# Designing a minibinder for a DUF736 protein

The target is a DUF736 domain-containing protein from Maritalea myrionectae.

Target sequence: MTNEPNIIRFESAEIIGSKGEGRLATLTFDELIFAEPVNSDNEKAPTHQLFANSPRGARVQIGAIWQRENQKGEPYLSITIPQLHFRANLGKAAGQDEQEVQAIIPWNS

Starting binder: MEEFLRSHSRAELEVVLELLVRMIPELNREIARNGGKLTDKQIDAMVILYDAFEAVDDYLRRQAQ

Predicted complex (target, then binder):
């Protein structure tokens, strides 16, 4: 649900290539966010651009979602929003079986 | 990249982060002029800027541990 803090729901279980909508809530930022998939042959490209709406409704690019690999070589999706110094992983939301529903899990900082 | 990071103080690297953060809005304005579609050169720029930001940020987080 878009009202649930730190949840982003994608339109498809195949998250890469699908749009997402959610809410990012921190002590200093609490807004709806939107993920738009990037279509590119470049393997290094981000999987998504991230947007938020300005107070008057302009869509502003705030960051990106990237596919990264952990130390075991397993892929995961991460969010970087540089202007907020915010980094997070996407992961399975508690109590959810749907792959489309992802928790925004902030890094410890 | 590691040699660069190790040869600079925390304060100097935080300036680097600030500069990288300032460059991203410039890129975003260029993308907006292109109707929101990313060109190959814009994707390359995103990759470089975010890679640099994350590398410096990762290093600083390790030093704070």
């Amino acid at each position: 649900m878009t009202n649930e803090p730190n949840i982003i729901r994608f339109e498809s279980a195949e998250i890469i290539g699908s749009k997402g909508e959610g809410r990012l809530a921190t002590l200093t930022f609490d807004e709806l966010i939107f993920a738009e998939p990037v279509n590119s042959d470049n393997e290094k490209a981000p999987t998504h651009q991230l947007f938020a709406n300005s107070p008057r409704g302009a869509r502003v690019q705030i960051g990106a979602i990237w596919q990264r690999e952990n130390q075991k070589g397993e892929p995961y999706l991460s969010i970087t929003i540089p202007q907020l110094h915010f980094r997070a992983n996407l992961g399975k939301a508690a109590g959810q079986d749907e792959q489309e529903v992802q928790a925004i899990i902030p890094w410890n900082s | 990249m590691e040699e660069f990071l190790r040869s600079h103080s925390r304060a100097e690297l935080e300036v680097v982060l600030e500069l990288l953060v300032r460059m991203i809005p410039e890129l975003n304005r260029e993308i907006a002029r292109n109707g929101g579609k990313l060109t190959d050169k814009q994707i390359d720029a995103m990759v470089i800027l975010y890679d640099a930001f994350e590398a410096v940020d990762d290093y600083l987080r390790r030093q704070a541990q």

All structures and effects here come from computer predictions, not measurements.

## The third helix and the loop before it

Is a variant with glycine in place of Ile43, threonine in place of Val47, isoleucine in place of Tyr50 and glutamate in place of Phe53 worse at binding than the starting design? These binder residues cover a stretch of the target including Ala45, Trp66 and Pro82.

Result: Yes, it is predicted to be far worse. No reliable bound structure emerges, perhaps because so much nonpolar surface disappears.

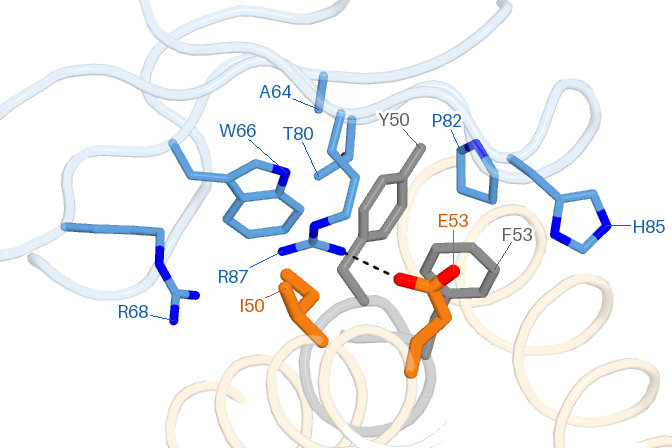
Isoleucine at 50 and glutamate at 53 near target Trp66 and Pro82, with old side chains gray, new ones orange and target residues blue. Dashes in these pictures mark polar contacts in a single prediction; some don't hold up in repeat predictions, and the text doesn't count them.

Is a variant with phenylalanine in place of Asn28 and proline in place of Leu38 a poorer binder? Asn28 hydrogen-bonds to the backbone of target Gln61; Leu38 touches target Val38 and Gln49.

Result: No, it is predicted to bind better, and becomes the best design so far. Phe28 lies against target Gln49, Phe51 and Gln61, plausibly burying more surface, while proline may stiffen the loop.

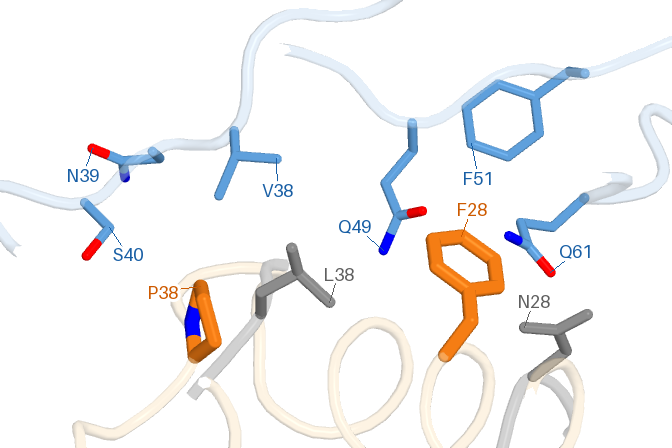
Phenylalanine at 28 and proline at 38, with target Val38, Phe51 and Gln61.

How would binding shift from that design with glutamine in place of Ile43 and arginine in place of Glu54? Ile43 touches target Asn42, Lys44 and Ala45; Glu54 forms a salt bridge with target Arg68.

Result: It would likely weaken greatly in the model. Gln43 keeps only target Ala45, and Arg54 faces probable repulsion from target Arg68 and Arg87.

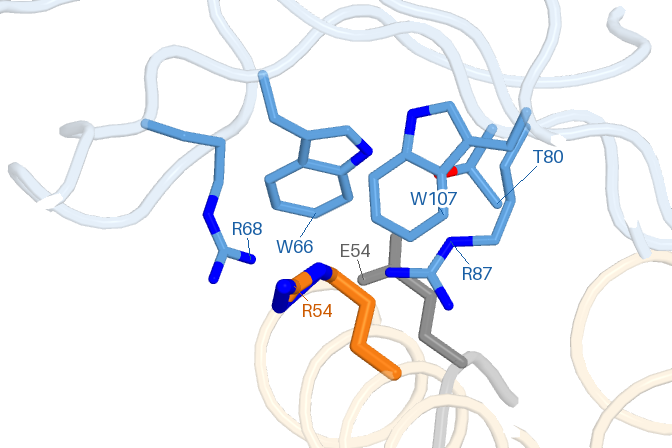
Arginine at 54, with target Arg68 and Arg87.

Is binding gained or reduced with arginine in place of Lys37, glutamate in place of both Val47 and Asp58, and tyrosine in place of Arg61? On the target, Lys37 grazes Asn39, Val47 touches Lys44 and Trp66, Asp58 pairs with Arg87, and Arg61 hydrogen-bonds to the His85 backbone.

Result: Sharply reduced, by prediction. Glu58 keeps the salt bridge, but Tyr61 loses the hydrogen bond, and Glu47 presses a possibly unwelcome charge against target Trp66.

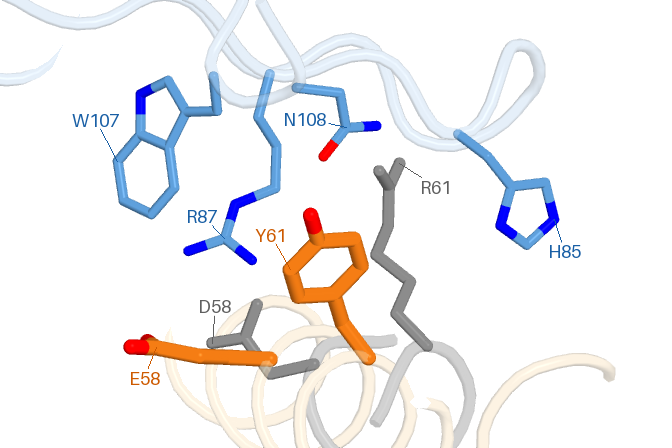
Tyrosine at 61 and glutamate at 58, with target His85 and Arg87.

Is binding worse with asparagine in place of Phe28, glutamine in place of Asp44, and phenylalanine in place of both Pro38 and Val47? On the target, Phe28 touches Phe51, Asp44 pairs with Lys44, Pro38 meets Val38, and Val47 meets Trp66.

Result: Yes, far worse in the model. Phe38 adds target Gln49, but the Phe51, Trp66 and salt-bridge contacts of the other three go, which may explain the drop.

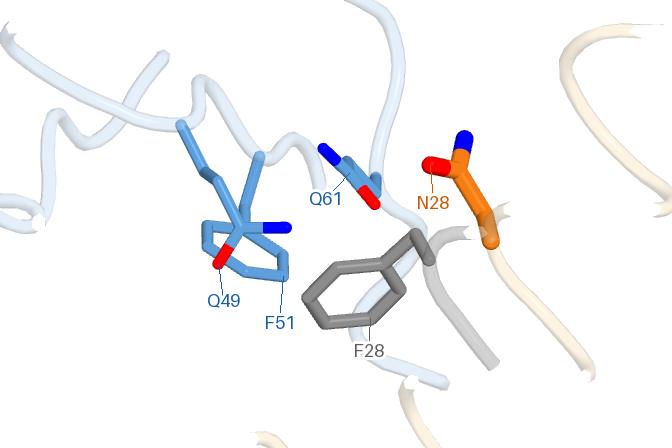
Asparagine at 28, with target Gln49, Phe51 and Gln61.

Does proline in place of Ile43, with tyrosine in place of Asp58, make a poorer binder? Ile43 rests on the target loop around Ala45, and Asp58 pairs with target Arg87.

Result: Yes, a much poorer one is predicted, with no dependable docking. Proline may distort the helix, and tyrosine cannot form a salt bridge.

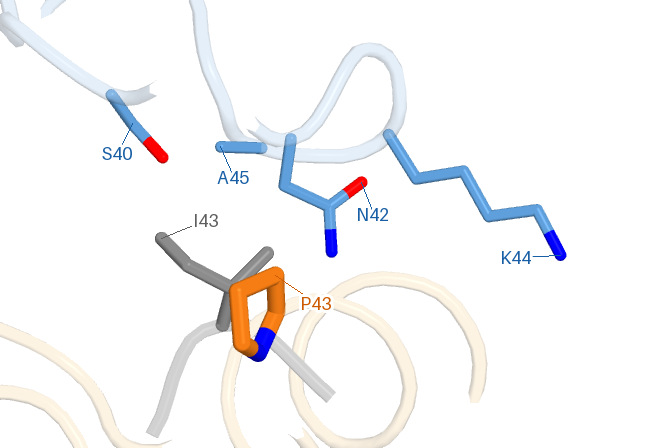
Proline at 43, with target Asn42, Lys44 and Ala45.

## The surface around target Trp66 and Pro82

How would binding shift with valine in place of Tyr50 and threonine in place of Phe53? Both rings cover target Thr80 and Pro82, and Tyr50 also reaches target Ala64 and Trp66.

Result: It is expected to weaken greatly. Val50 touches only target Thr80 and Thr53 has no stable partner, so both seem too short.

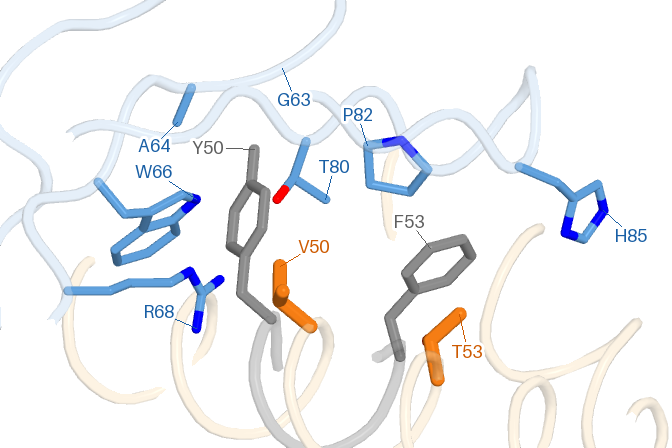
Valine at 50 and threonine at 53, with target Trp66, Thr80 and Pro82.

Is binding gained or reduced with glutamine in place of Tyr50 and methionine in place of Phe53, the same two rings?

Result: Predicted binding is greatly reduced. Gln50 reaches target Trp66 and Thr80, and Met53 only target Pro82. Flexible chains apparently cover this surface less well than rings.

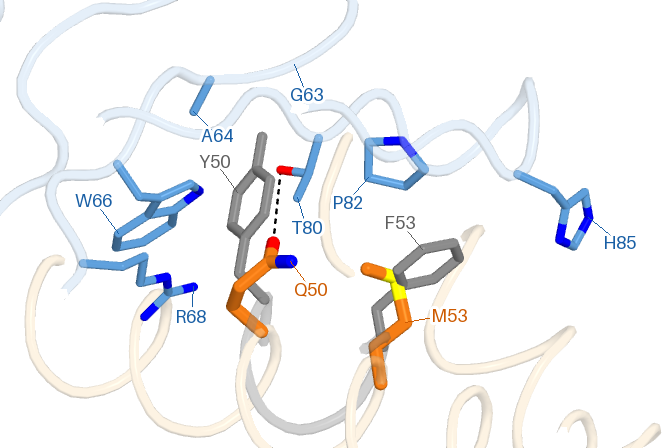
Glutamine at 50 and methionine at 53, with target Trp66, Thr80 and Pro82.

Is binding worse with tyrosine in place of Val47 and lysine in place of Arg61? Val47 touches target Lys44 and Trp66; Arg61 bonds to the backbone of target His85.

Result: Yes, it is predicted to be worse. Lys61 loses that bond, and Tyr47, like phenylalanine earlier, misses target Trp66, suggesting that rings fit poorly here.

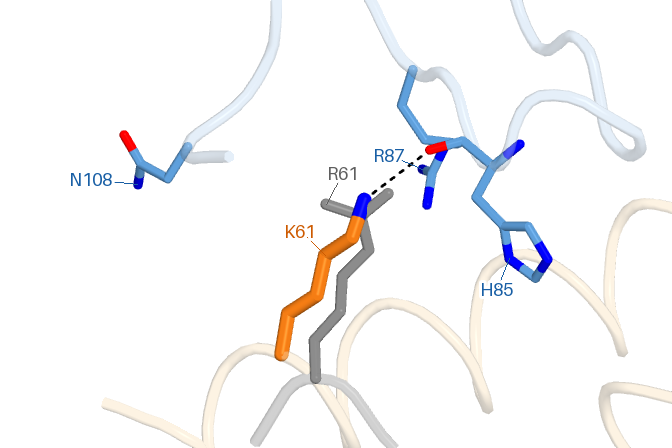
Lysine at 61, with target His85, Arg87 and Asn108.

Does arginine in place of Leu17, with phenylalanine in place of Tyr50, make a poorer binder? Leu17 touches target His85, and Tyr50 hydrogen-bonds to the backbone of target Ala64.

Result: No, a far better one is predicted, and it becomes the best design so far. Arg17 only brushes target His85, while Phe50 keeps the ring's packing and adds target Gly63. Dropping the hydroxyl may let it sit more snugly, though neither mutation is tested alone.

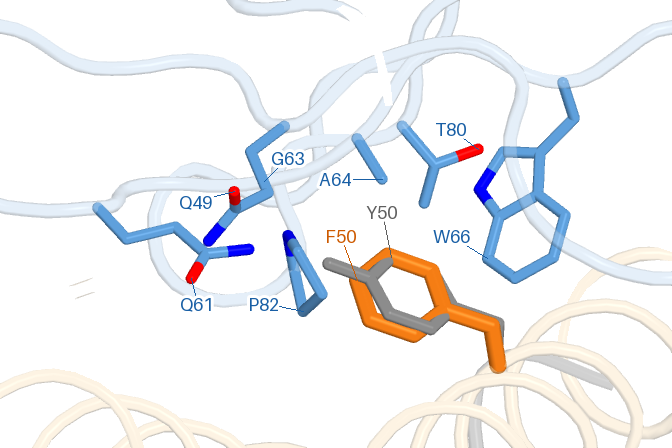
Phenylalanine at 50, with target Gly63, Ala64 and Trp66.

How would binding shift from there with methionine in place of Phe28 and tryptophan in place of Phe53? Phe28 now covers target Gln61, Ile62 and Gly63; Phe53 covers target Thr80 and Pro82.

Result: It would likely weaken, the model says. Met28 reaches target Gln49 and Trp53 adds target His85 and Arg87, but the binder shifts position, perhaps to accommodate the larger ring.

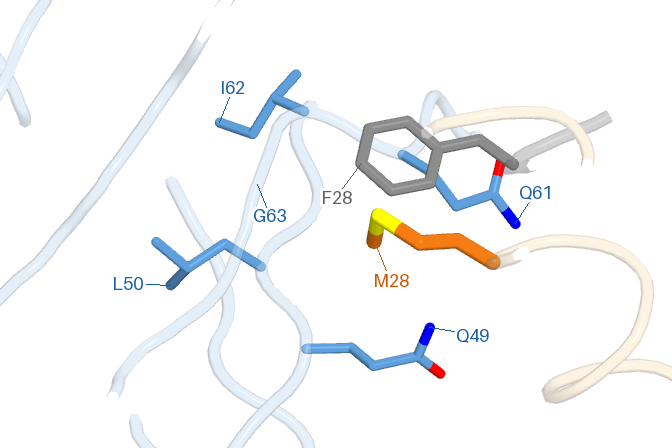
Methionine at 28, with target Gln49, Gln61 and Gly63.

Is binding gained or reduced with isoleucine in place of Val47 and tyrosine in place of Phe53? Val47 touches target Lys44 and Trp66; Phe53 touches target Thr80 and Pro82.

Result: Neither; the prediction is about the same, and the variant is not kept. Ile47 adds target Ala45 and Tyr53 keeps the same partners, so both seem tolerated.

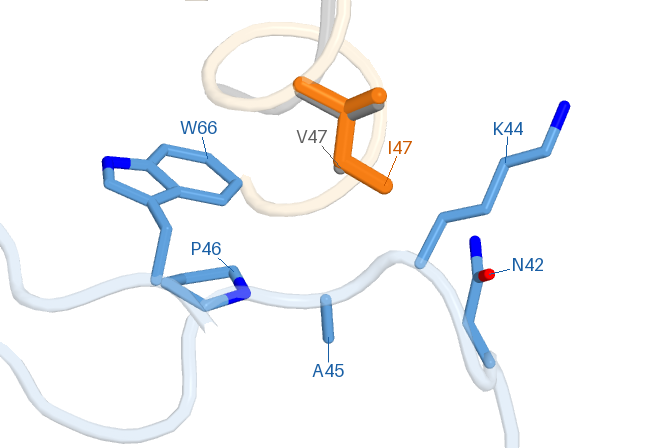
Isoleucine at 47, with target Lys44, Ala45 and Trp66.

Is binding worse with valine in place of Arg17 and tyrosine in place of Phe50? Arg17 grazes target His85, and Phe50 spans target Gly63 to Pro82.

Result: Yes, worse in the model. Val17 has no lasting contact. Tyr50 bonds to the backbone of target Thr80 but loses target Gly63, again hinting that the hydroxyl hinders packing.

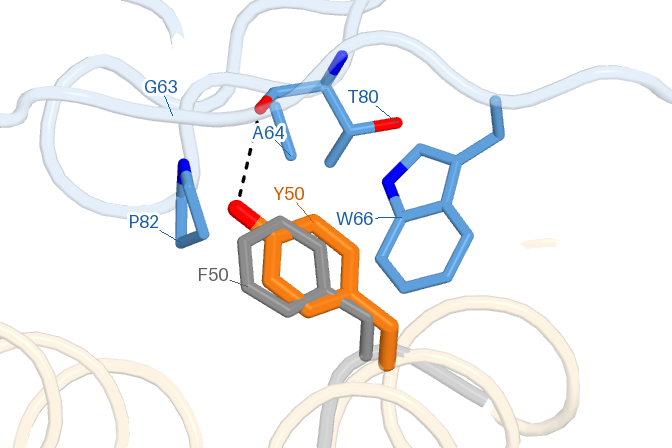
Tyrosine at 50, with target Gly63, Thr80 and Pro82.

## The second helix and its neighbors

Does the binder become poorer with isoleucine in place of both Val16 and Val47, arginine in place of Leu19 and asparagine in place of Pro25? Val16 and Leu19 have no steady target partners; Pro25 touches target Gln83, and Val47 target Lys44 and Trp66.

Result: No, predicted binding improves, making this the best design so far. Asn25 hydrogen-bonds to target Gln83 and Ile47 adds target Ala45, while Ile16 and Arg19 still lack partners. Isoleucine brought no evident gain earlier, so the other mutations may matter more.

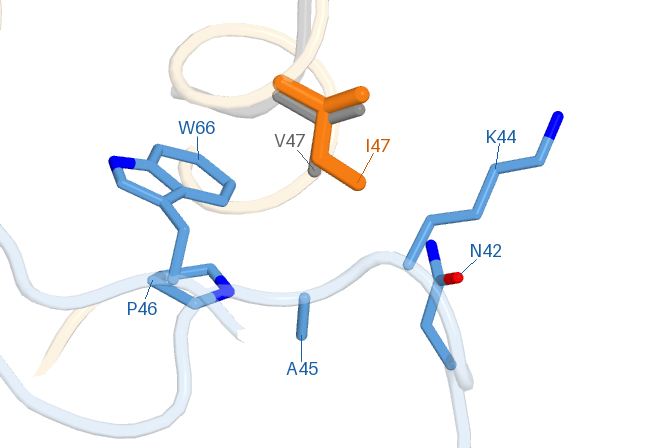
Isoleucine at 47, with target Lys44, Ala45 and Trp66.

How would binding shift from that design with leucine in place of Glu18 and tryptophan in place of Glu54? Glu18 hydrogen-bonds to target His85; Glu54 pairs with target Arg68 and Arg87.

Result: It is expected to weaken. Leu18 loses contact, and Trp54 packs broadly, reaching target Phe86, but that apparently cannot replace the salt bridges.

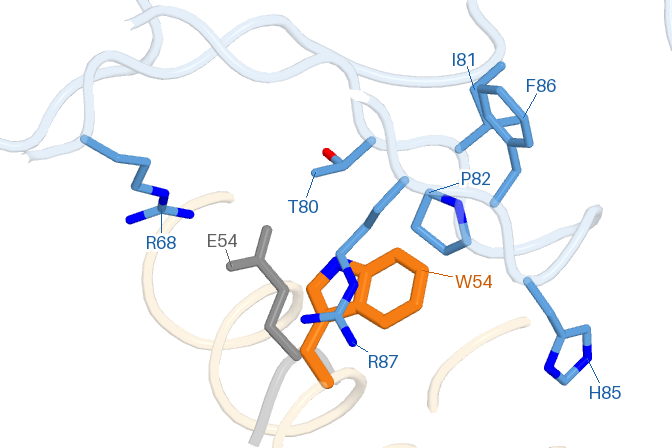
Tryptophan at 54, with target Arg68, Phe86 and Arg87.

Is binding gained or reduced with alanine in place of Phe28, valine in place of Ile43, leucine in place of Ile47 and asparagine in place of Asp51? On the target, Phe28 covers Gln61 to Gly63, both isoleucines touch Ala45, and Asp51 pairs with Arg68.

Result: Reduced, by prediction. Val43 gains neighbors, but Ala28 keeps only target Gln61, Leu47 loses target Ala45 and Asn51 gives up the salt bridge. Any of these could contribute.

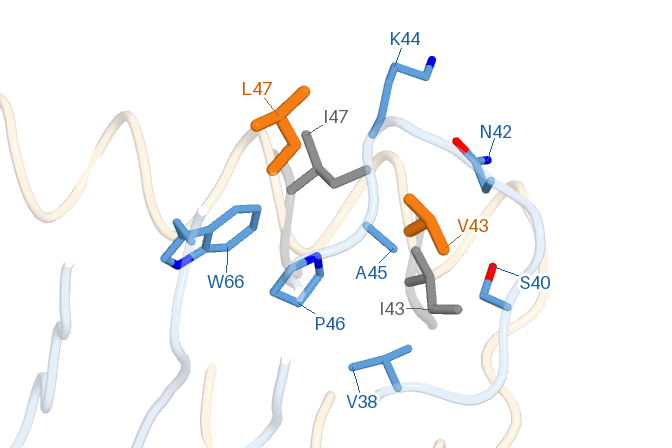
Valine at 43 and leucine at 47, with target Lys44, Ala45 and Trp66.

Is binding worse with serine in place of Val21, tyrosine in place of Ile24, threonine in place of Ile31 and asparagine in place of Phe50? Val21, Ile24 and Phe50 all touch target Pro82; Ile31 grazes target Gln49 and Gln61.

Result: Yes, it is predicted to be far worse. Ser21 gains backbone hydrogen bonds and Tyr24 and Thr31 keep their partners, but Asn50 reaches only target Trp66. Losing the ring is a likely cause.

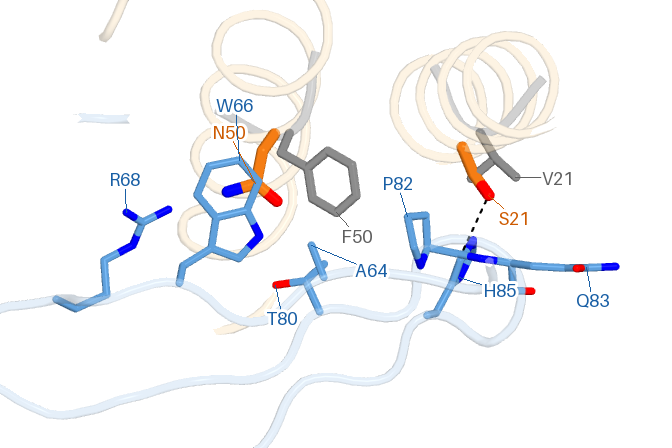
Asparagine at 50 and serine at 21, with target Trp66, Pro82 and Gln83.

## What this target wants

The best design overall carries Ile16, Arg17, Arg19, Asn25, Phe28, Pro38, Ile47 and Phe50, and is predicted to bind far better than the start.

Final binder: MEEFLRSHSRAELEVIRERLVRMINELFREIARNGGKPTDKQIDAMIILFDAFEAVDDYLRRQAQ

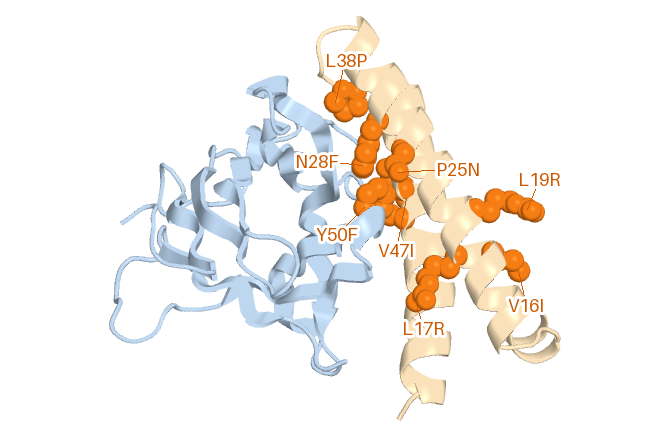
The final complex, with the target pale blue, the binder pale orange and the changed side chains as orange spheres.

Mutations always came in groups, so individual preferences are inferred. The predictions favor phenylalanine at binder position 50, spread over target Gly63, Ala64, Trp66, Thr80 and Pro82, with phenylalanine or tyrosine beside it at 53 and another phenylalanine at 28, against target Gln61. They favor isoleucine at 43 and isoleucine or valine at 47, along the target loop holding Ala45.

Around this core, they favor acidic residues at 51, 54, 57 and 58 facing target Arg68 and Arg87, and backbone hydrogen bonds from the binder's Arg61. They disfavor small or polar replacements for the rings, bulky or charged residues at 47, proline or glycine at 43, and positive charge at 54.